# Antibody substitutions against a Janthinobacterium carrier domain-containing protein

Target, a carrier domain-containing protein from Janthinobacterium: MNLFEQCLVDLLADLTNAERGAISLTTTLDQQGVDSFVALRLARAIHDRTGIELELETLFDYPSVRQLAQHLQARAAQTAGAV

Starting antibody Fv, with heavy (HC) and light (LC) chains each numbered sequentially: VH: EVQLQQSGAELVKPGASVKLSCTASGFTITDYFMHWVKQRPEQGLEWIGRINPENGNTKYDPKFQGKATITADTSSNTAYLQLSSLTSEDTAVYYCARGKRFDYWGQGTTLTVSS VL: DIVLTQSQKFMSTSVGDRVSVTCKASQNIAAALAWYQQKPGQSPKALIYSARNRHSGVPDRFTGSGSGTDFTLTISNVQSEDLAEYFCQQNFVRPYTFGGGTKLEIK

The two are predicted to dock like this:
Amino acid sequence: MNLFEQCLVDLLADLTNAERGAISLTTTLDQQGVDSFVALRLARAIHDRTGIELELETLFDYPSVRQLAQHLQARAAQTAGAV
Amino acid sequence: EVQLQQSGAELVKPGASVKLSCTASGFTITDYFMHWVKQRPEQGLEWIGRINPENGNTKYDPKFQGKATITADTSSNTAYLQLSSLTSEDTAVYYCARGKRFDYWGQGTTLTVSS
Amino acid sequence: DIVLTQSQKFMSTSVGDRVSVTCKASQNIAAALAWYQQKPGQSPKALIYSARNRHSGVPDRFTGSGSGTDFTLTISNVQSEDLAEYFCQQNFVRPYTFGGGTKLEIK
Repeated sequence: MNLFEQCLVDLLADLTNAERGAISLTTTLDQQGVDSFVALRLARAIHDRTGIELELETLFDYPSVRQLAQHLQARAAQTAGAV
Repeated sequence: EVQLQQSGAELVKPGASVKLSCTASGFTITDYFMHWVKQRPEQGLEWIGRINPENGNTKYDPKFQGKATITADTSSNTAYLQLSSLTSEDTAVYYCARGKRFDYWGQGTTLTVSS
Repeated sequence: DIVLTQSQKFMSTSVGDRVSVTCKASQNIAAALAWYQQKPGQSPKALIYSARNRHSGVPDRFTGSGSGTDFTLTISNVQSEDLAEYFCQQNFVRPYTFGGGTKLEIK
């Protein structure tokens, strides 16, 4: 589990009041209890930690922790390299 | 106005336990995570853990697992840090802090563990 | 654990100067870095969150920058009351960790 996956697991565990080990990396977020209200809070928490504003449709395009973490890691690498 | 008022300095013997308090005013602690931080001059600042006072859930740095117990009493708007089996390594200033952004800190409680 | 390194332990400057405090993370933490000020005998005070955002009431002369692994707190037009120790902190993953601190002296 890479660092961006750990970040998302920690955020989801807090937002859904779940144990860290109950968060699946590959199951879709909606199957893990993420409704539209939790998704908005997740997007705000991600922005707070990364500076990345996620559009709602991005969560549909990358609907698992693994997929979303890969997307965020790629975007964070682009931002870190930009001048 | 937001304030975190911590309990007074403690002088305790090795092997004892101590319970430090952090009372909030100007906000309700169930709305925020409450964090505890240890400070020693040569080791700097160390995050101990935090509690979600709404549901009592805690998270700790593994280094403090078994040493520290964080609790909250919502009726008194107070968070607590209990330290057990005290040694000289526990001599430090302990702070409480509010929320994900640590935007407000208590004044600190000095704990001295001495034989 | 994420290690935060503040390579400058001590810095000395004069009123009116511009000074930069650096913090390097051992891994990419995106923008999940905060800065705190601790004046002698006082508790820490929050300055910057999420690398670049000032907390309410923090003077404009304090600016945060950086992302990924390299972060900077810049103090422009340094004032005598800026005599303090400055700490970075990451909140990307638990356990949250702090830098070793940079003590700023004002001549």

All structures and outcomes described here are computed predictions, not laboratory measurements.

## Step 1: HC N55L and LC Y96R

HC N55, in CDR-H2, hydrogen-bonds to target N17, while LC Y96, in CDR-L3, only grazes target R49. Changing them to leucine and arginine gives a large predicted loss against the template (the best design so far, here the starting one).

The variant cannot be placed reliably on the target. Leucine cannot form the side-chain hydrogen bond, and arginine may be repelled by R49, so either could be responsible.

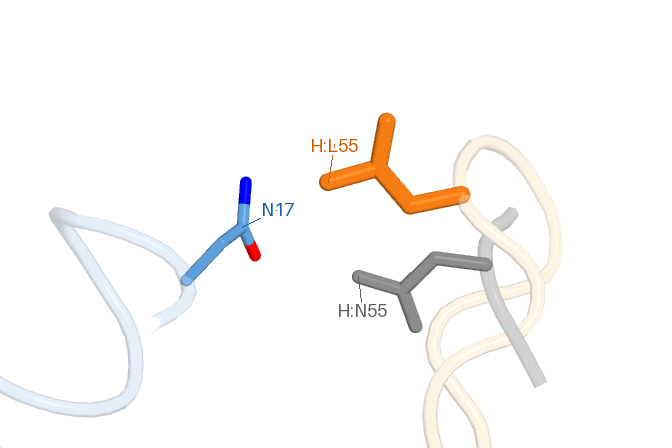
HC N55L near target N17, with the old side chain in gray, the new one in orange and target residues in blue. Throughout, dashed lines are the polar contacts of just the one model drawn; the description keeps to bonds found in a majority of the models.

## Step 2: LC S50T and LC V93P

LC S50, in CDR-L2, hydrogen-bonds to the backbone of target D48, and LC V93, in CDR-L3, rests against target L3, Q6 and C7. The pair of substitutions brings a large predicted loss, and the template stays.

Again no dependable binding pose emerges. Proline may distort CDR-L3, or threonine's extra methyl may crowd the target backbone.

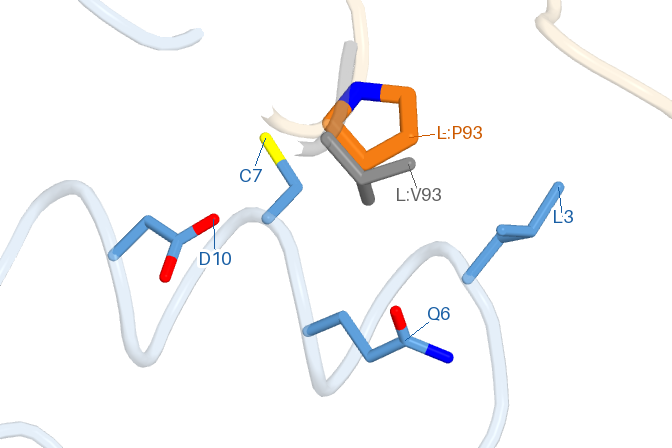
LC V93P with target L3, Q6, C7 and D10.

## Step 3: LC A31V

LC A31, in CDR-L1, makes a backbone-to-backbone hydrogen bond with target R49 and touches target T50. Valine here yields a large predicted gain and joins the template.

Both contacts persist, and LC F92 now also reaches R49. Since the contacts change so little, the reason is uncertain. The branched side chain may fit more snugly against T50 and steady the loop for backbone pairing.

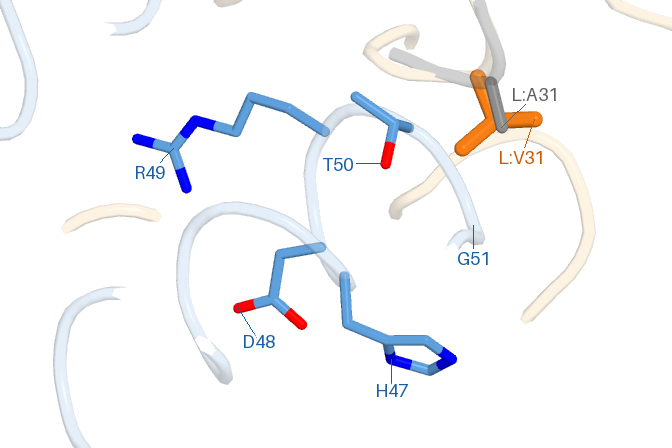
LC A31V beside the target stretch from H47 to G51.

## Step 4: HC R101S and LC V31A

HC R101, in CDR-H3, forms a salt bridge with target D48. It becomes serine, while LC V31, which lies against target R49 and T50, returns to alanine. A large predicted loss follows, so neither is kept.

Serine finds no lasting contact, and alanine keeps the backbone bond and the contact with T50. Undoing step 3 could explain the loss by itself, which leaves the cost of the serine unknown.

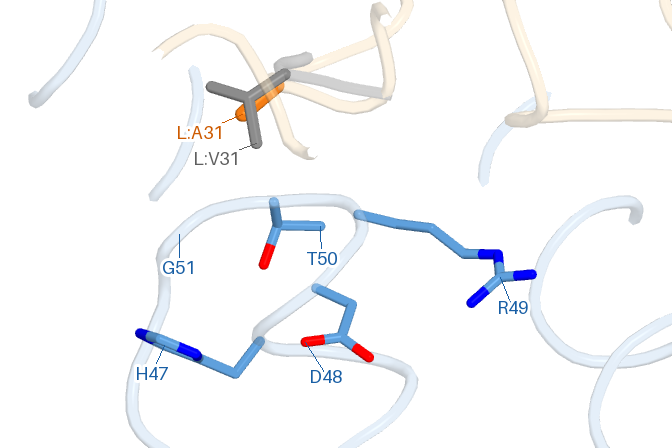
LC V31A alongside target H47, D48, R49, T50 and G51.

## Step 5: LC N28F and LC A32Q

In CDR-L1, LC N28 brushes target L3 and F4, while LC A32 sits against target R49 and pairs with its backbone. Enlarging both produces a large predicted loss, leaving the template unchanged.

The modelled pose becomes unreliable. Backbone pairing requires a close approach, so glutamine may not fit at LC 32, although the phenylalanine could also be at fault.

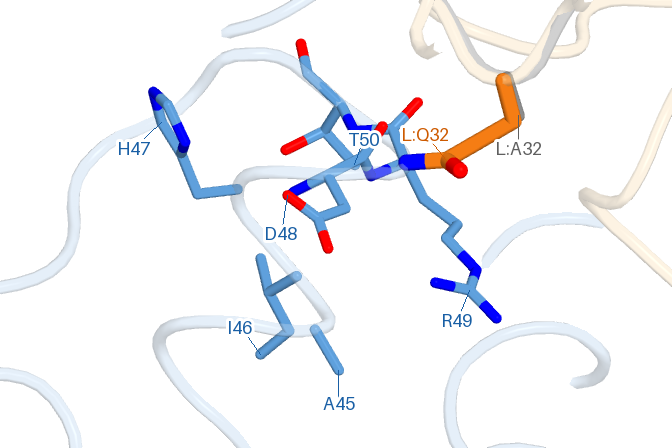
LC A32Q, with the variant overlaid on the earlier design's pose, near target A45 through T50.

## Step 6: HC N55S and LC S50Q

These substitutions alter two hydrogen-bonding residues: HC N55, bonded to target N17, and LC S50, bonded to the backbone of target D48. The result is a predicted loss, and both are dropped.

The shorter serine hardly reaches N17. The longer glutamine lies against D48 but bonds to the backbone of target H47 instead. Side-chain length may matter at either site.

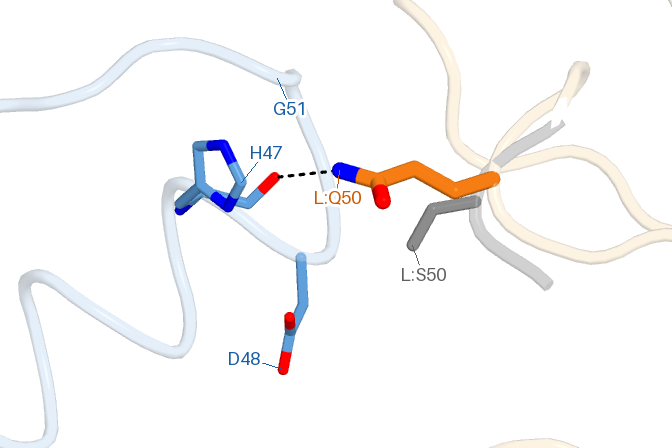
LC S50Q with target H47, D48 and G51.

## Step 7: HC F33Y and HC R101F

HC F33, in CDR-H1, lies against target D14, and HC R101 has its salt bridge to target D48. With tyrosine and phenylalanine in their places there is a predicted gain, and both enter the template.

Y33 stays against D14, F101 rests on D48, and LC V31 adds side contact with R49. HC K100 also comes near the like charge of target R44. The salt bridge from HC 101 is evidently dispensable in this pairing. Tyrosine's hydroxyl may suit the polar surroundings of D14, but the credit cannot be divided.

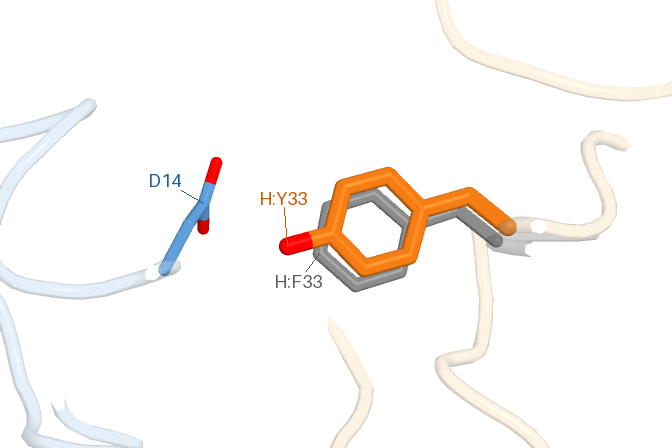
HC F33Y next to target D14.

## Step 8: HC N55S and LC A30L

HC N55, the partner of target N17, again becomes serine, and LC A30, which touches target T50 from CDR-L1, becomes leucine. This variant shows a large predicted loss and is set aside.

Serine keeps the bond to N17 this time, and leucine reaches target F4 and A76 as well as T50. HC Y33 and HC N52 even gain hydrogen bonds, to the D14 backbone and N17 respectively. These contacts do not explain the loss, a reminder that a busier interface need not be a better one.

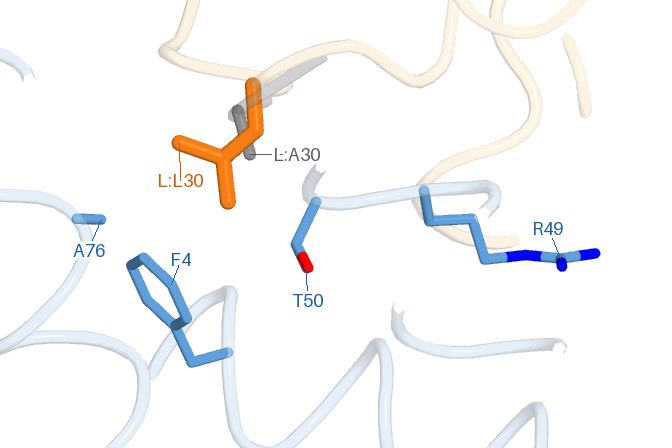
LC A30L among target F4, R49, T50 and A76.

## Step 9: HC Y33N and LC S50Y

HC Y33 gives up the ring that covers target D14, and LC S50, bonded to the backbone of target D48, acquires a ring. The template holds, as the outcome is a large predicted loss.

N33 makes no steady contact. Y50 leans on D48 and R49 without the hydrogen bond, while HC F101 loses D48 and LC V31 loses its side contact with R49. A new bond from HC N57 to target N17 does not compensate. The tyrosine may displace its neighbors, and the missing ring at D14 may add to the cost.

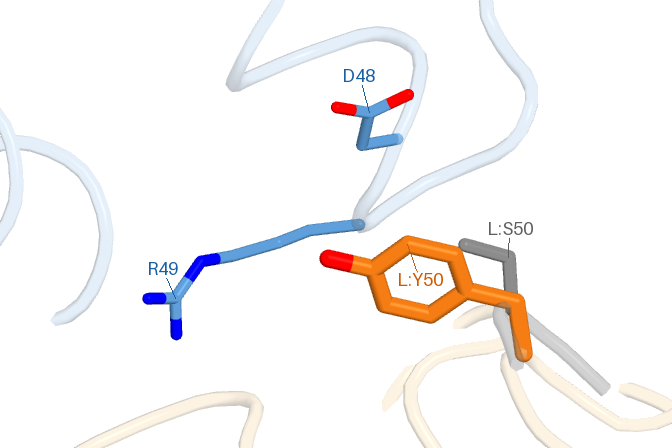
LC S50Y beside target D48 and R49.

## Step 10: LC V31G

LC V31 touches target R49 and T50 and pairs with the R49 backbone. Removing its side chain causes a large predicted loss, so valine remains.

Glycine pairs with the T50 backbone instead, and LC A32 loses its own backbone bond to R49. Together with step 3, this suggests that a side chain here holds CDR-L1 in register, with valine doing so better than alanine.

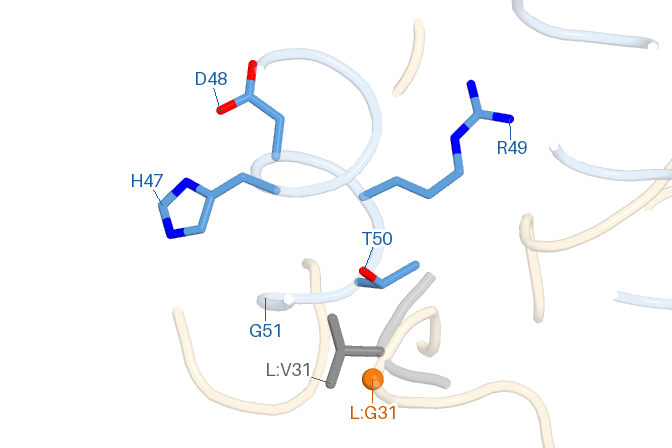
LC V31G by target residues H47 to G51.

## Step 11: LC Q27F

LC Q27, in CDR-L1, lies against target L3. Phenylalanine comes out as a predicted loss and is not adopted.

The ring still touches L3 but finds no new partner, and LC F92 loses contact with target R49. A small shift of the light chain may be the cause, though the contacts say little.

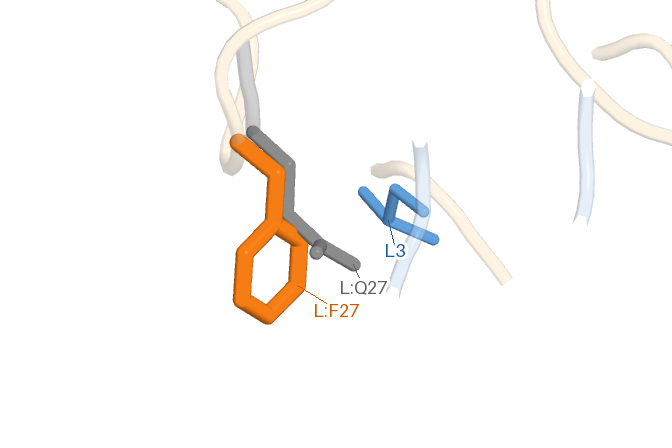
LC Q27F next to target L3.

## Step 12: LC R94Y

LC R94, in CDR-L3, forms salt bridges with target D10 and D14 and bonds to D10 through its backbone, but it also sits near the positive target R20. Tyrosine delivers a predicted gain and is carried forward.

Y94 lies across D10 and D14, hydrogen-bonds to D14, and makes backbone bonds to D10 and target Q6. HC K59 loses a bond to the target A18 backbone. A neutral ring with a hydroxyl probably serves the acidic residues while avoiding repulsion from R20.

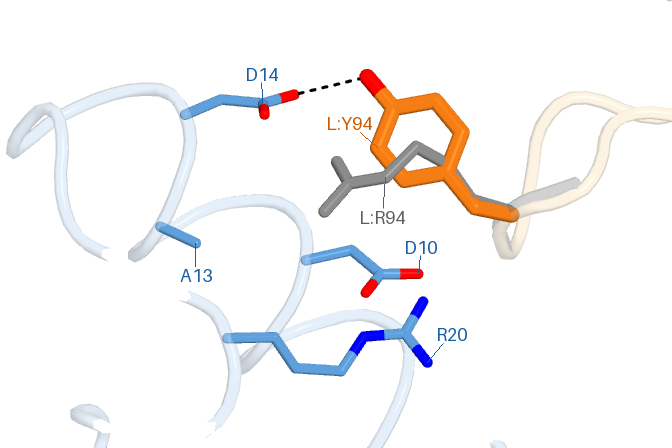
LC R94Y with target D10, A13, D14 and R20.

## Step 13: HC N52D and HC K100E

HC N52, in CDR-H2, has no steady target contact, while HC K100, in CDR-H3, forms a salt bridge with target D48. Making both acidic leads to a predicted gain, and the pair joins the template.

E100 forms a salt bridge with target R49, despite lying near the like charge of D14. D52 only skims N17. The new bridge is the more visible explanation, but neither substitution is tested alone.

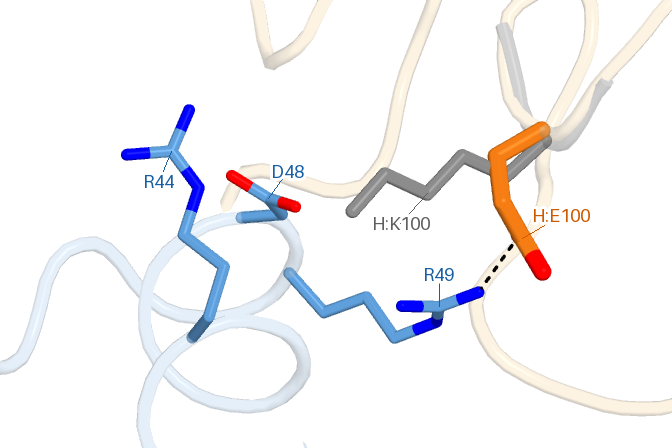
HC K100E near target R44, D48 and R49.

## Step 14: LC Y94I

LC Y94 covers target D10 and D14 and hydrogen-bonds to D14. With isoleucine the design suffers a large predicted loss, and tyrosine stays.

I94 retains backbone bonding and contact with D10 but loses D14 entirely. Hydrophobic bulk alone seems insufficient, since both arginine and tyrosine reach D14 with a polar group.

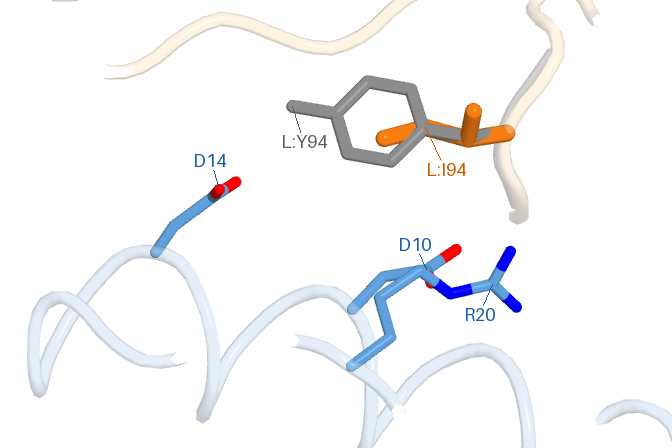
LC Y94I with target D10, D14 and R20.

## Step 15: HC E100D and LC S50Y

HC E100, bridged to target R49, is shortened to aspartate, and LC S50, bonded to the target D48 backbone, again becomes tyrosine. The prediction is a large loss, and the template is retained.

D100 keeps the salt bridge and is no longer close to D14. Y50 once more trades the hydrogen bond for contact with D48 and R49. Its presence in step 9 too makes tyrosine the likelier cause, without clearing the aspartate.

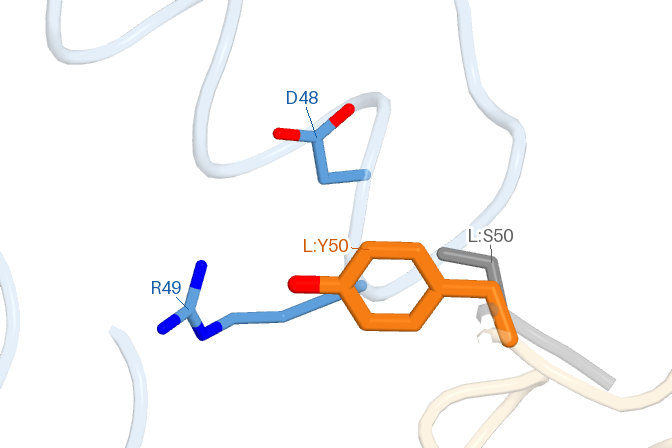
LC S50Y against target D48 and R49.

## Step 16: HC F101W and LC Y94H

HC F101 rests on target D48, and LC Y94 spans target D10 and D14. Exchanging both rings results in a large predicted loss, so neither change is kept.

W101 still touches D48, and HC N55 adds contact with target N17. H94 holds D10 but, like isoleucine, misses D14. That gap fits step 14, although the larger tryptophan may contribute.

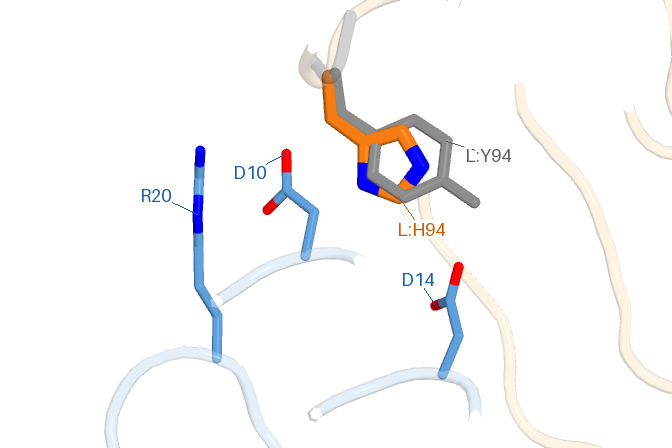
LC Y94H near target D10, D14 and R20.

## The final design

The best design overall is the template from step 13. It carries HC F33Y, N52D, K100E and R101F, with LC A31V and R94Y. It represents a large predicted gain over the start, and its interface is modelled with confidence.

Final sequence: VH: EVQLQQSGAELVKPGASVKLSCTASGFTITDYYMHWVKQRPEQGLEWIGRIDPENGNTKYDPKFQGKATITADTSSNTAYLQLSSLTSEDTAVYYCARGEFFDYWGQGTTLTVSS VL: DIVLTQSQKFMSTSVGDRVSVTCKASQNIAVALAWYQQKPGQSPKALIYSARNRHSGVPDRFTGSGSGTDFTLTISNVQSEDLAEYFCQQNFVYPYTFGGGTKLEIK

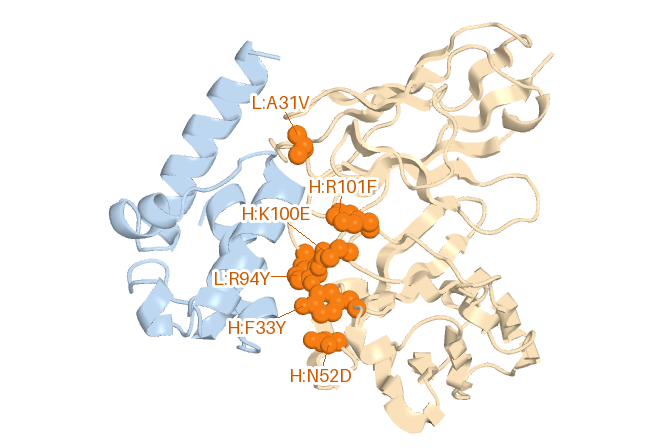
The whole final complex, with the target in pale blue, the binder in pale orange and side chains that differ from the start as orange spheres.

## What this target wants from a binder

The predictions favor a close fit along target D48, R49 and T50. LC 31 and LC 32 pair with the R49 backbone, and LC N91 adds a further hydrogen bond to R49. Valine is the best residue tried at LC 31, ahead of alanine, and glycine is one to avoid. Small residues at LC 30 and LC 32 and serine at LC 50 look safest, though their replacements are tested only in pairs. From the heavy chain, the favored design offers glutamate at HC 100 to R49 and phenylalanine at HC 101 to D48.

At target D10 and D14, the predictions favor tyrosine at LC 94, apparently because it combines a ring, a hydrogen bond to D14 and no positive charge near R20. Shorter side chains that miss D14 fare poorly. HC Y33 and the salt bridge from HC R50 also engage D14, while HC N55 bonds to nearby N17.

Target L3, F4 and C7 are covered mainly by hydrophobic LC F92 and V93, with LC I2, Q27 and N28 at the edge. No variant that adds an aromatic ring at that edge is favored. Across the interface, the predictions favor preserving the backbone pairing and the reach to D14 over adding bulk simply to touch more of the target.